# An antibody Fv against a Bacillales DUF4274 protein

The binder covers a mostly helical surface of a DUF4274 domain-containing protein from Bacillales, where acidic side chains lie beside exposed aromatic and aliphatic ones. All structures and binding changes here are computed predictions, not measurements.

Target: MDDILYDESEQKRCKKIKRLDSSVLLHAVVNGYNWDDGPEAMIVAFENPACATITLFDLYERMDADYWLEMDEEEIAESEERKRWRMLAMQLKEKLADE

Starting Fv: VH: QVQLVQSGAEVKKPGSSVKVSCKASGGRSGSDSFGWVRQAPGQGLEWVGSVLATLRYPNYARKFQGRVTITADKSSNIAYMELTSLRFEDTAVYYCARREPYRISDTLYRPIRGLAVWGQGTTVTVSS VL: QSALTQPPSASGSPGQSVTISCTGTYNDGGYPDYVSWYQQHAGKVPKLMIFEDSERPSGVPDRFSGSKSGNTASLTVSGLQAEDEADYYCSSDADFARSIVFGGGTKLTVL

Predicted complex (target, then binder):
């Protein structure tokens, strides 16, 4: 788990997360994520079919998804990273609203 | 700056229920998690539970599991805490409280992990 | 591991420094705990003074400082003033920051 979260490159982290088939390990990755590292690893975690619904609820709160959902369109448009955070927040809300 | 305004004081009999409201107003985008903390007379702070308002997803402290229901109405920005089967020891001031986002970088905000904003408190007295 | 122990009281004279301890904040494995400190004057709502072990919210004077060593967190109030007389509570996150555990509180008296 630590060697997944502290990998040198974003691409290597995302590849390792994408290959995980353990819901327990994915939960640990989301719980220990360094939020300064941007949205991509968490997008890959969300897209991993082994990620449990309880982990996605924790991701929603930890990333402050409501902040991204409520940000105005002009501010979101200022960077690709903000667009990616908004996209993840929207996908989480859509998936979790039925639970 | 978000503000939290709570419903007024309640006097209840043992065995009954109380429902306290907390309305968020003002401020801007941020965490929509409403926390509830109580404080009995002369005692310390005690966590009751929280809710993610948008998802209607609650979490309760073990001590209150089964007796508390925490809900939220995102459209009105009001959260509620209902406590049932009231006992004399449930006499307390009940606070709603909320984390606030802070800037980590130009593109990332996350909640302050502490409770930055507090309601004025709602006194609940359980008395026969 | 969810109990946080604080001394029930602490005191100091104006201008001195006082340190309040909070023990048992460490949780085994997983995500690290984050310690917060709250000040509560009699009859008032609590106020966040320190978050994430040592960070100060905007508007909190730098004479309030937090630190953590091992399983003990500390709040230090330097340049003690009469208005610092209050109850002080530590807290730690639990259950991936979805729940909070509070210490029992410390009554700080300014002599």
């Amino acid at each position: 788990m630590d060697d997944i979260l502290y990998d040198e490159s974003e691409q290597k982290r995302c590849k390792k997360i994408k290959r995980l088939d353990s819901s327990v390990l994915l939960h640990a990755v989301v719980n220990g994520y360094n939020w300064d590292d941007g949205p991509e690893a968490m997008i890959v975690a969300f897209e991993n079919p082994a990620c449990a619904t309880i982990t996605l609820f924790d991701l929603y709160e930890r990333m402050d998804a409501d902040y991204w959902l409520e940000m105005d369109e002009e501010e979101i448009a200022e960077s690709e990273e903000r667009k990616r955070w908004r996209m993840l927040a929207m996908q989480l809300k859509e998936k979790l609203a039925d639970e | 700056q978000v503000q939290l305004v709570q419903s007024g004081a309640e006097v209840k009999k043992p065995g009954s229920s109380v429902k306290v409201s907390c309305k968020a107003s003002g401020g801007r985008s941020g965490s929509d998690s409403f926390g509830w903390v109580r404080q009995a007379p002369g005692q310390g702070l005690e966590w009751v539970g929280s809710v993610l308002a948008t998802l209607r997803y609650p979490n309760y402290a073990r001590k209150f599991q089964g007796r508390v229901t925490i809900t939220a109405d995102k459209s009105s920005n009001i959260a509620y805490m209902e406590l049932t089967s009231l006992r004399f020891e449930d006499t307390a001031v009940y606070y709603c409280a909320r984390r606030e986002p802070y800037r980590i970088s130009d593109t990332l905000y996350r909640p302050i992990r502490g409770l930055a904003v507090w309601g004025q408190g709602t006194t609940v007295t359980v008395s026969s | 591991q969810s109990a946080l122990t604080q001394p029930p009281s602490a005191s100091g004279s104006p201008g001195q420094s006082v340190t309040i301890s909070c023990t048992g904040t460490y949780n085994d494995g997983g995500y690290p705990d984050y310690v917060s400190w709250y000040q509560q004057h009699a009859g008032k709502v609590p106020k966040l003074m320190i978050f994430e072990d040592s960070e100060r919210p905007s508007g909190v004077p730098d004479r309030f400082s937090g630190s953590k060593s091992g399983n003990t967190a500390s709040l230090t109030v330097s340049g003690l003033q009469a208005e610092d007389e209050a109850d002080y509570y530590c807290s730690s996150d639990a259950d991936f920051a979805r729940s909070i555990v509070f210490g029992g509180g410390t009554k700080l008296t300014v002599l």

Binder residues are marked HC (heavy chain) or LC (light chain); unmarked residues are the target's. Numbering is sequential along each chain. Each mutant is compared with the working design, the best so far.

## The heavy-chain loops

What does HC p.Ser33Asp + p.Thr54Leu do?

Prediction: The interface deteriorates, with no reliable pose. HC Ser33 in CDR-H1 and HC Thr54 in CDR-H2 hydrogen-bond to Glu61 and Asp66, respectively. Aspartate may repel the first, and leucine has no hydroxyl for the second.

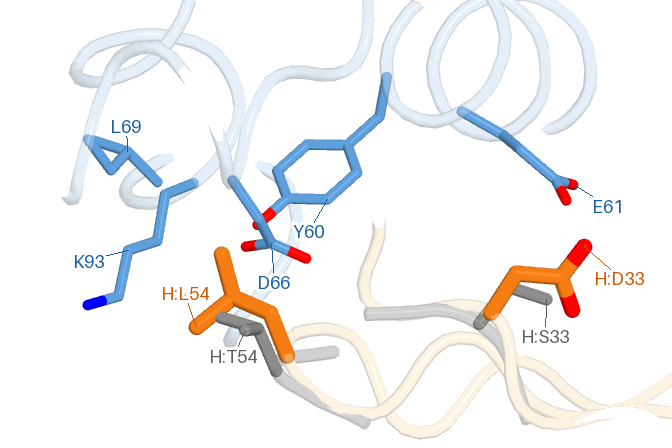
HC p.Ser33Asp + p.Thr54Leu near Glu61 and Asp66, with old side chains gray, new ones orange and target residues blue. In every panel, a dashed line is a polar contact in that particular model; the text counts only contacts that most of the models share.

How about HC p.Asp32His + p.Pro111Thr?

Prediction: A gain, and both swaps stay. HC His32 removes a negative charge beside Asp66 and hydrogen-bonds to Glu70. In CDR-H3, HC Thr111 trades proline's packing on Asp64 for hydrogen bonds with Glu61's backbone and Arg62. Both plausibly help, though the pose shifts and HC Ser33 and HC Arg99 release Glu61.

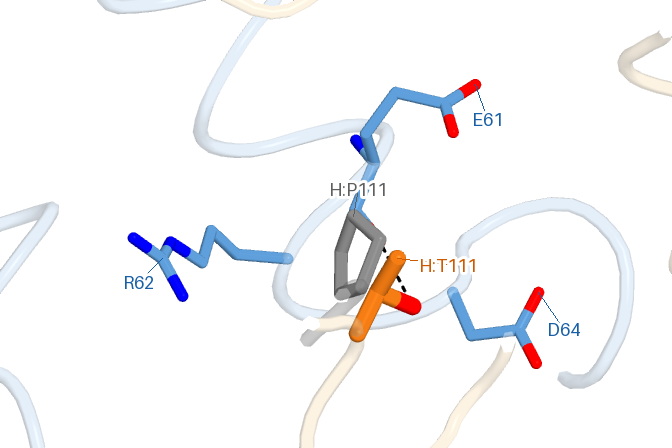
HC p.Pro111Thr beside Glu61, Arg62 and Asp64.

Does HC p.Ser29Lys + p.Tyr109Phe change anything?

Prediction: The mutant comes out ahead and becomes the working design. Where serine only brushed the target, HC Lys29 lies against Tyr67 and pairs with Glu75, suiting this acidic edge. HC Phe109 packs against Trp35, which tyrosine merely grazed. Either could be responsible.

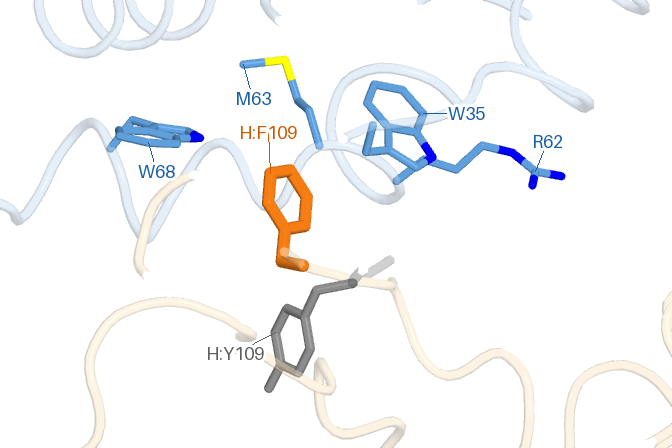
HC p.Tyr109Phe near Trp35.

## The light-chain loops and CDR-H3

What follows from HC p.Thr54Trp + LC p.Tyr31Leu?

Prediction: A large loss, leaving no trustworthy pose. Tryptophan replaces the small hydroxyl-bearing partner of Asp66, while leucine replaces the CDR-L1 ring resting on His27. Neither probably fits as well.

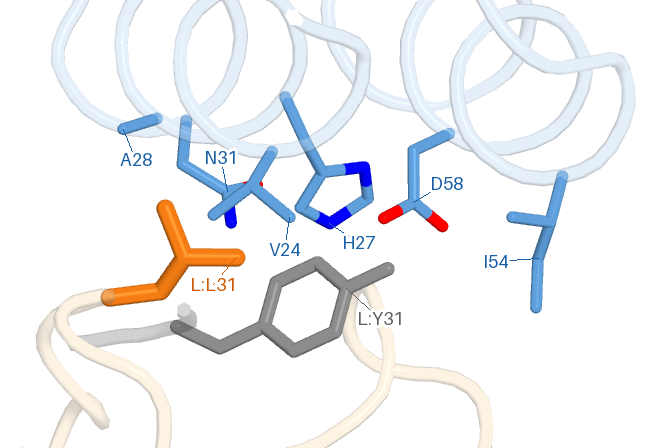
LC p.Tyr31Leu near His27 and Ile54.

Where does HC p.Arg113Tyr + LC p.Asp95Thr lead?

Prediction: The modelled interface improves, and both swaps are kept. HC Arg113 faced the like-charged Arg62; tyrosine packs against it and hydrogen-bonds to Asp58. In CDR-L3, LC Thr95 replaces an unengaged aspartate, touching Phe57 and Asp58 and hydrogen-bonding to Glu61. Neutral polar groups seem to suit these mixed charges, although HC Lys29 loses Tyr67 and Glu75.

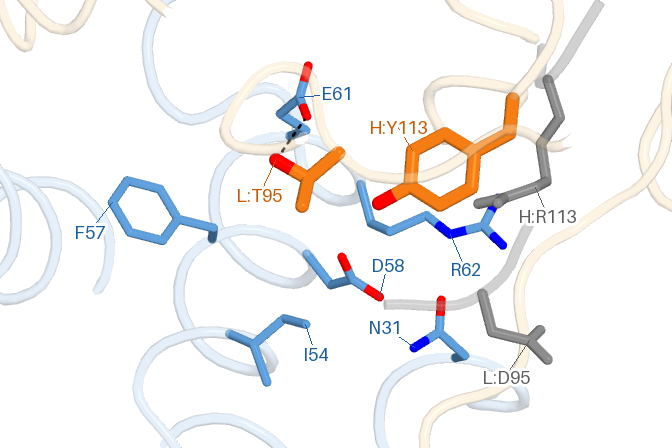
HC p.Arg113Tyr + LC p.Asp95Thr among Phe57, Asp58, Glu61 and Arg62.

And HC p.Arg110Pro + LC p.Tyr31Arg?

Prediction: Binding is predicted to be much weaker. LC Tyr31 has come to cover Ser23, Val24, His27, Ala52 and Ile54; arginine, in a shifted pose, reaches only His27 and Asn31. HC Pro110 gives up arginine's contact with Trp35. Lost packing likely outweighs any relief of repulsion from Arg62.

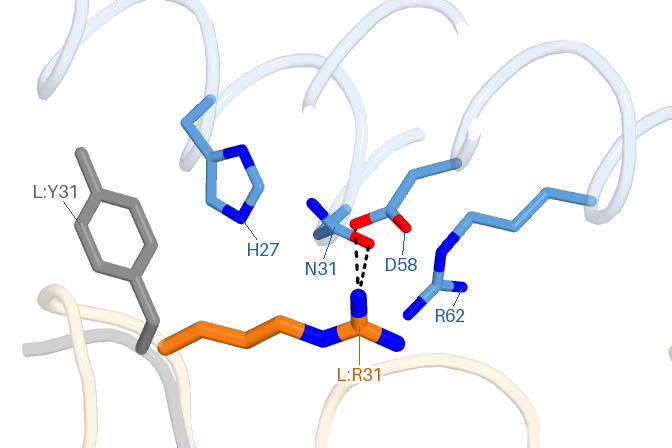
LC p.Tyr31Arg near His27 and Asn31.

## Around Phe57 and Glu61

What is the effect of HC p.Tyr57Phe + p.Ile112Leu?

Prediction: The pair is harmless, but is not adopted. Either ring at HC 57 rests on the target's Phe57, so the hydroxyl looks dispensable. Both side chains at HC 112 just skim Arg62.

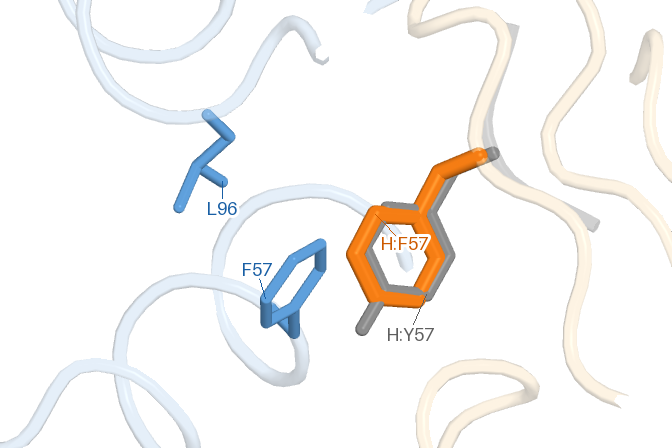
HC p.Tyr57Phe beside the target's Phe57 and Leu96.

How does HC p.Leu55Trp + p.Arg99Lys fare?

Prediction: It comes out behind. HC Trp55 reaches the same residues as leucine: Phe57, Tyr60, Lys93, Leu96 and Ala97. HC Lys99 keeps the charge but loses arginine's salt bridge to Glu61, which had re-formed, perhaps for lack of reach. HC His32 also lets go of Asp66 and Glu70.

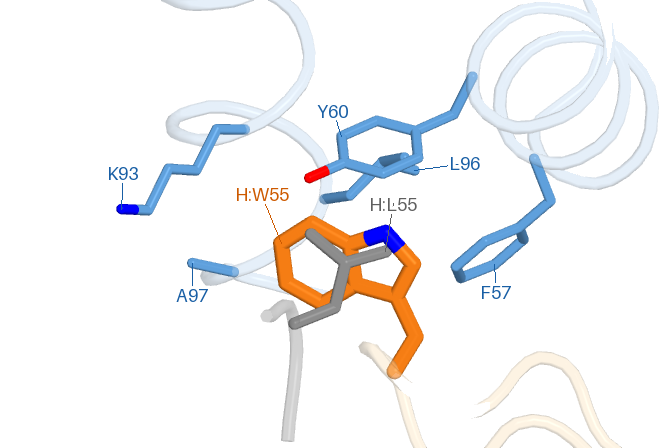
HC p.Leu55Trp among Phe57, Tyr60 and Leu96.

What about HC p.Ser31Lys + p.Tyr57Arg?

Prediction: Essentially no change, so the working design stands. HC Lys31 exchanges serine's hydrogen bonds to Asp64 for a salt bridge. HC Arg57 still leans on Phe57 and adds a bond to Leu96's backbone, while HC His32 loses its bond to Glu70. These trades may cancel.

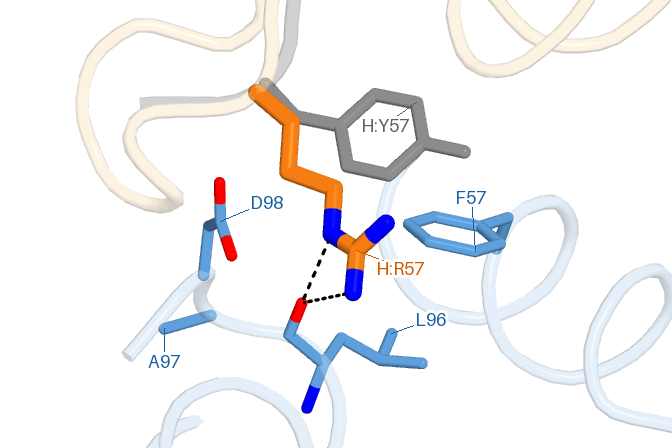
HC p.Tyr57Arg near Phe57 and Leu96.

What happens with HC p.Thr111Lys + LC p.Thr95Lys?

Prediction: The interface deteriorates sharply. Both threonines hydrogen-bond to Glu61, HC Thr111 through that residue's backbone. Neither lysine forms a salt bridge: HC Lys111 merely touches Glu61, and LC Lys95 moves to Ile54. Short hydrogen-bonding side chains apparently matter more here than positive charge.

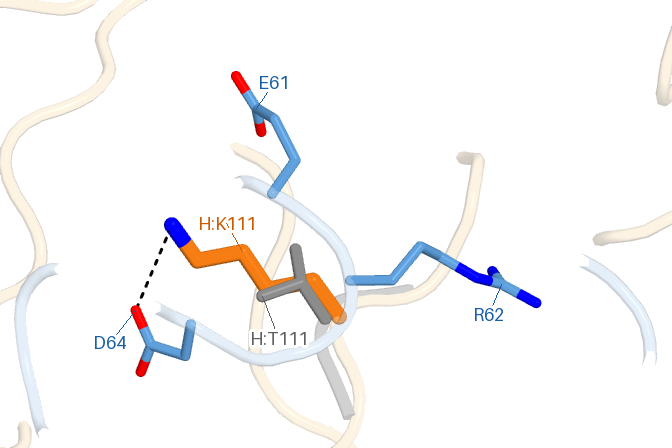
HC p.Thr111Lys beside Glu61 and Arg62.

What does HC p.Leu52Asp + LC p.Tyr34Leu bring?

Prediction: A loss. HC Leu52 sits against Phe57 and Glu61, whereas aspartate abandons that packing and brings a like charge near Asp66. LC Leu34 lacks tyrosine's contact with Asn31 and its hydrogen bond to Arg62. Both swaps may contribute.

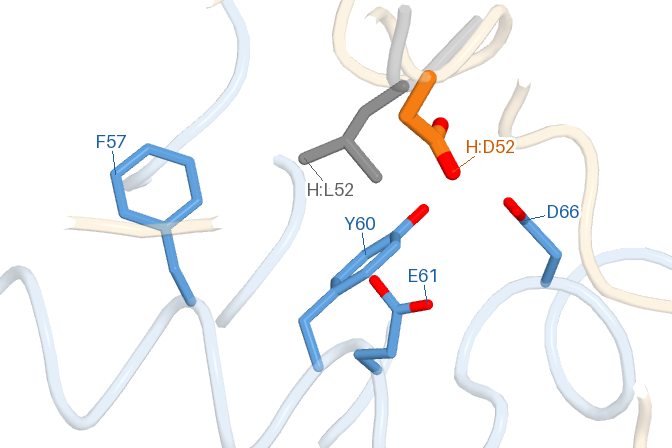
HC p.Leu52Asp near Phe57, Glu61 and Asp66.

## The acidic edge and Arg62

How does the interface take HC p.Lys29Phe + p.Tyr113Arg?

Prediction: The mutant falls far behind. HC Lys29 now pairs with Asp72, and phenylalanine finds no lasting partner. The restored HC Arg113 forms a salt bridge with Asp58 but again confronts Arg62, probably a poor exchange for tyrosine's packing.

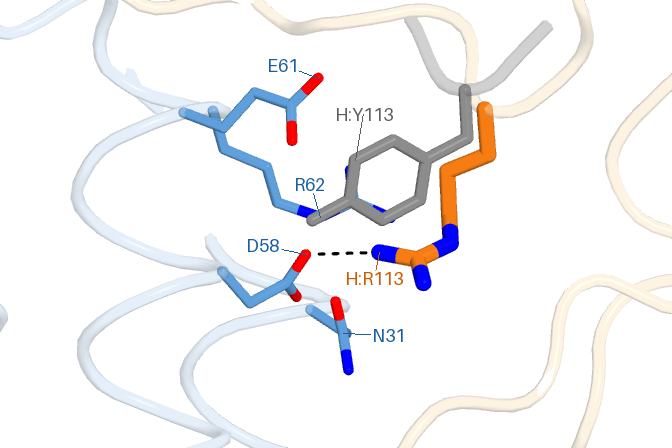
HC p.Tyr113Arg near Asp58 and Arg62.

What comes of HC p.Gly30Asn + p.Ile112Thr?

Prediction: The pair is harmful. HC Gly30's backbone hydrogen bond to Glu70 gives way to asparagine packing on Tyr67 and Glu70; the loop may need glycine's flexibility. HC Thr112 loses a faint contact with Arg62, and neighbouring HC Thr111 stops packing there.

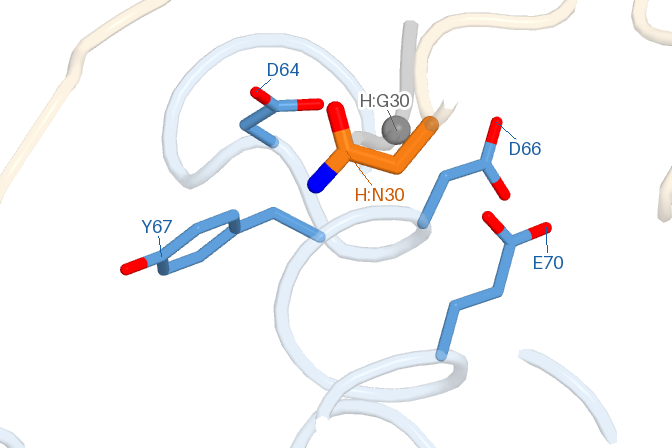
HC p.Gly30Asn beside Tyr67 and Glu70.

Where does HC p.Arg99Asn + LC p.Tyr31Asp land?

Prediction: Far behind the working design. HC Asn99 loses the salt bridge to Glu61. LC Asp31 hydrogen-bonds to His27 and Asn31, but surrenders most of tyrosine's packing and approaches Asp58. The new bonds seem unable to compensate.

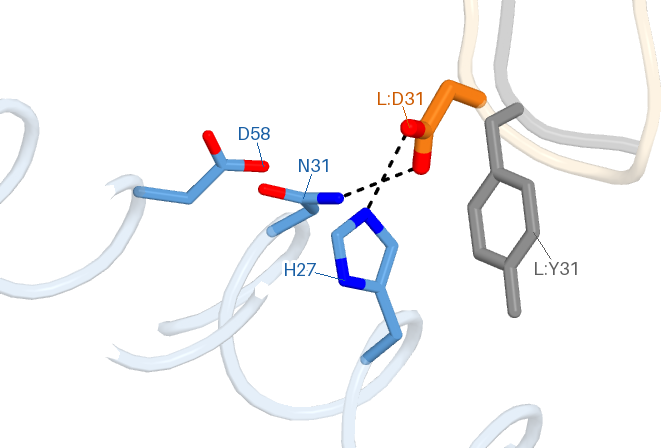
LC p.Tyr31Asp near His27, Asn31 and Asp58.

What of HC p.Arg28Tyr + LC p.Thr95Ile?

Prediction: Binding is expected to weaken. HC Tyr28 replaces arginine's salt bridge to Asp64 with a hydrogen bond and leaves Tyr67. LC Ile95, like lysine earlier, touches Ile54 instead of Phe57, Asp58 and Glu61, suggesting that threonine's hydroxyl holds this loop in place.

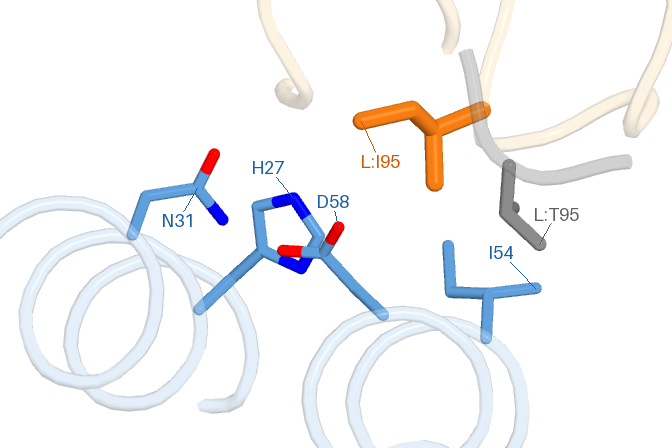
LC p.Thr95Ile near Ile54 and Asp58.

What results from HC p.Tyr113His + LC p.Tyr34Arg?

Prediction: The modelled interface deteriorates. HC His113 hydrogen-bonds to Arg62 but loses Asp58, and the pose shifts. LC Arg34 turns a hydrogen bond to Arg62 into a like-charge encounter, which is probably costly.

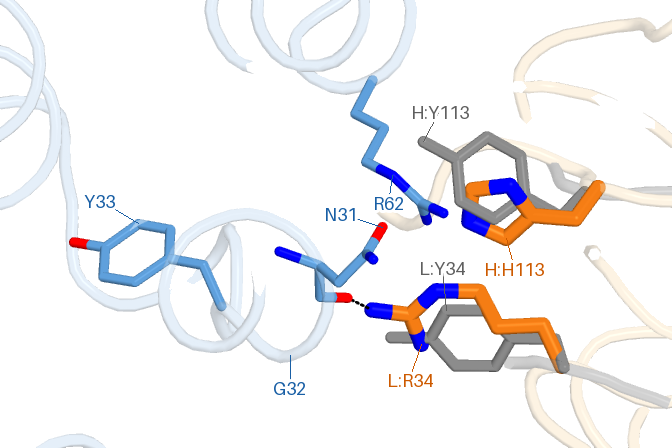
HC p.Tyr113His + LC p.Tyr34Arg near Asn31 and Arg62.

And what does HC p.Gly30Ser + p.Tyr113Asp do?

Prediction: A large loss. HC Ser30 forfeits the backbone bond to Glu70. HC Asp113 gains a salt bridge with Arg62 but gives up tyrosine's packing and its bond to Asp58. As with arginine, matching one of these opposite charges appears insufficient.

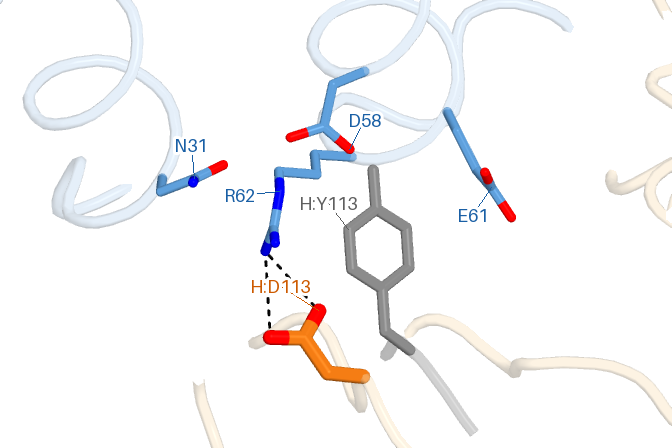
HC p.Tyr113Asp near Asp58 and Arg62.

## What this target wants

The best design carries HC p.Ser29Lys + p.Asp32His + p.Tyr109Phe + p.Pro111Thr + p.Arg113Tyr + LC p.Asp95Thr. It is predicted to bind far more tightly than the starting Fv, with a confidently modelled interface.

Final Fv: VH: QVQLVQSGAEVKKPGSSVKVSCKASGGRKGSHSFGWVRQAPGQGLEWVGSVLATLRYPNYARKFQGRVTITADKSSNIAYMELTSLRFEDTAVYYCARREPYRISDTLFRTIYGLAVWGQGTTVTVSS VL: QSALTQPPSASGSPGQSVTISCTGTYNDGGYPDYVSWYQQHAGKVPKLMIFEDSERPSGVPDRFSGSKSGNTASLTVSGLQAEDEADYYCSSDATFARSIVFGGGTKLTVL

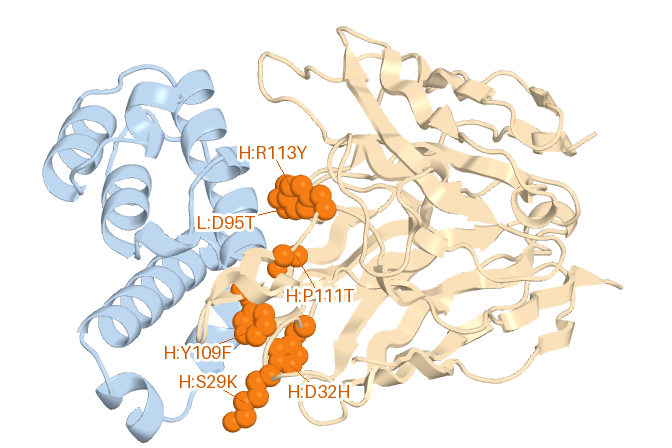
The final complex, target pale blue and binder pale orange, with changed side chains as orange spheres.

Because the swaps come in pairs, each position's role is inferred. Along the acidic edge, the predictions favor HC Arg28 and HC Lys29 for salt bridges, HC Gly30 and HC His32 for Glu70, and HC Thr54 for Asp66. Around Asp58, Glu61 and Arg62, they favor neutral hydroxyl-bearing residues, namely HC Thr111, HC Tyr113, LC Tyr34 and LC Thr95, with HC Arg99 reaching Glu61.

For packing, they favor LC Tyr31 across the His27 patch and leucines at HC 52 and HC 55 against Phe57, while HC 57 tolerates phenylalanine or arginine. They disfavor acids near Glu61 or Asp66, added positive charge beside Arg62, larger side chains in place of the threonines, and trading a well-seated tyrosine for a charge.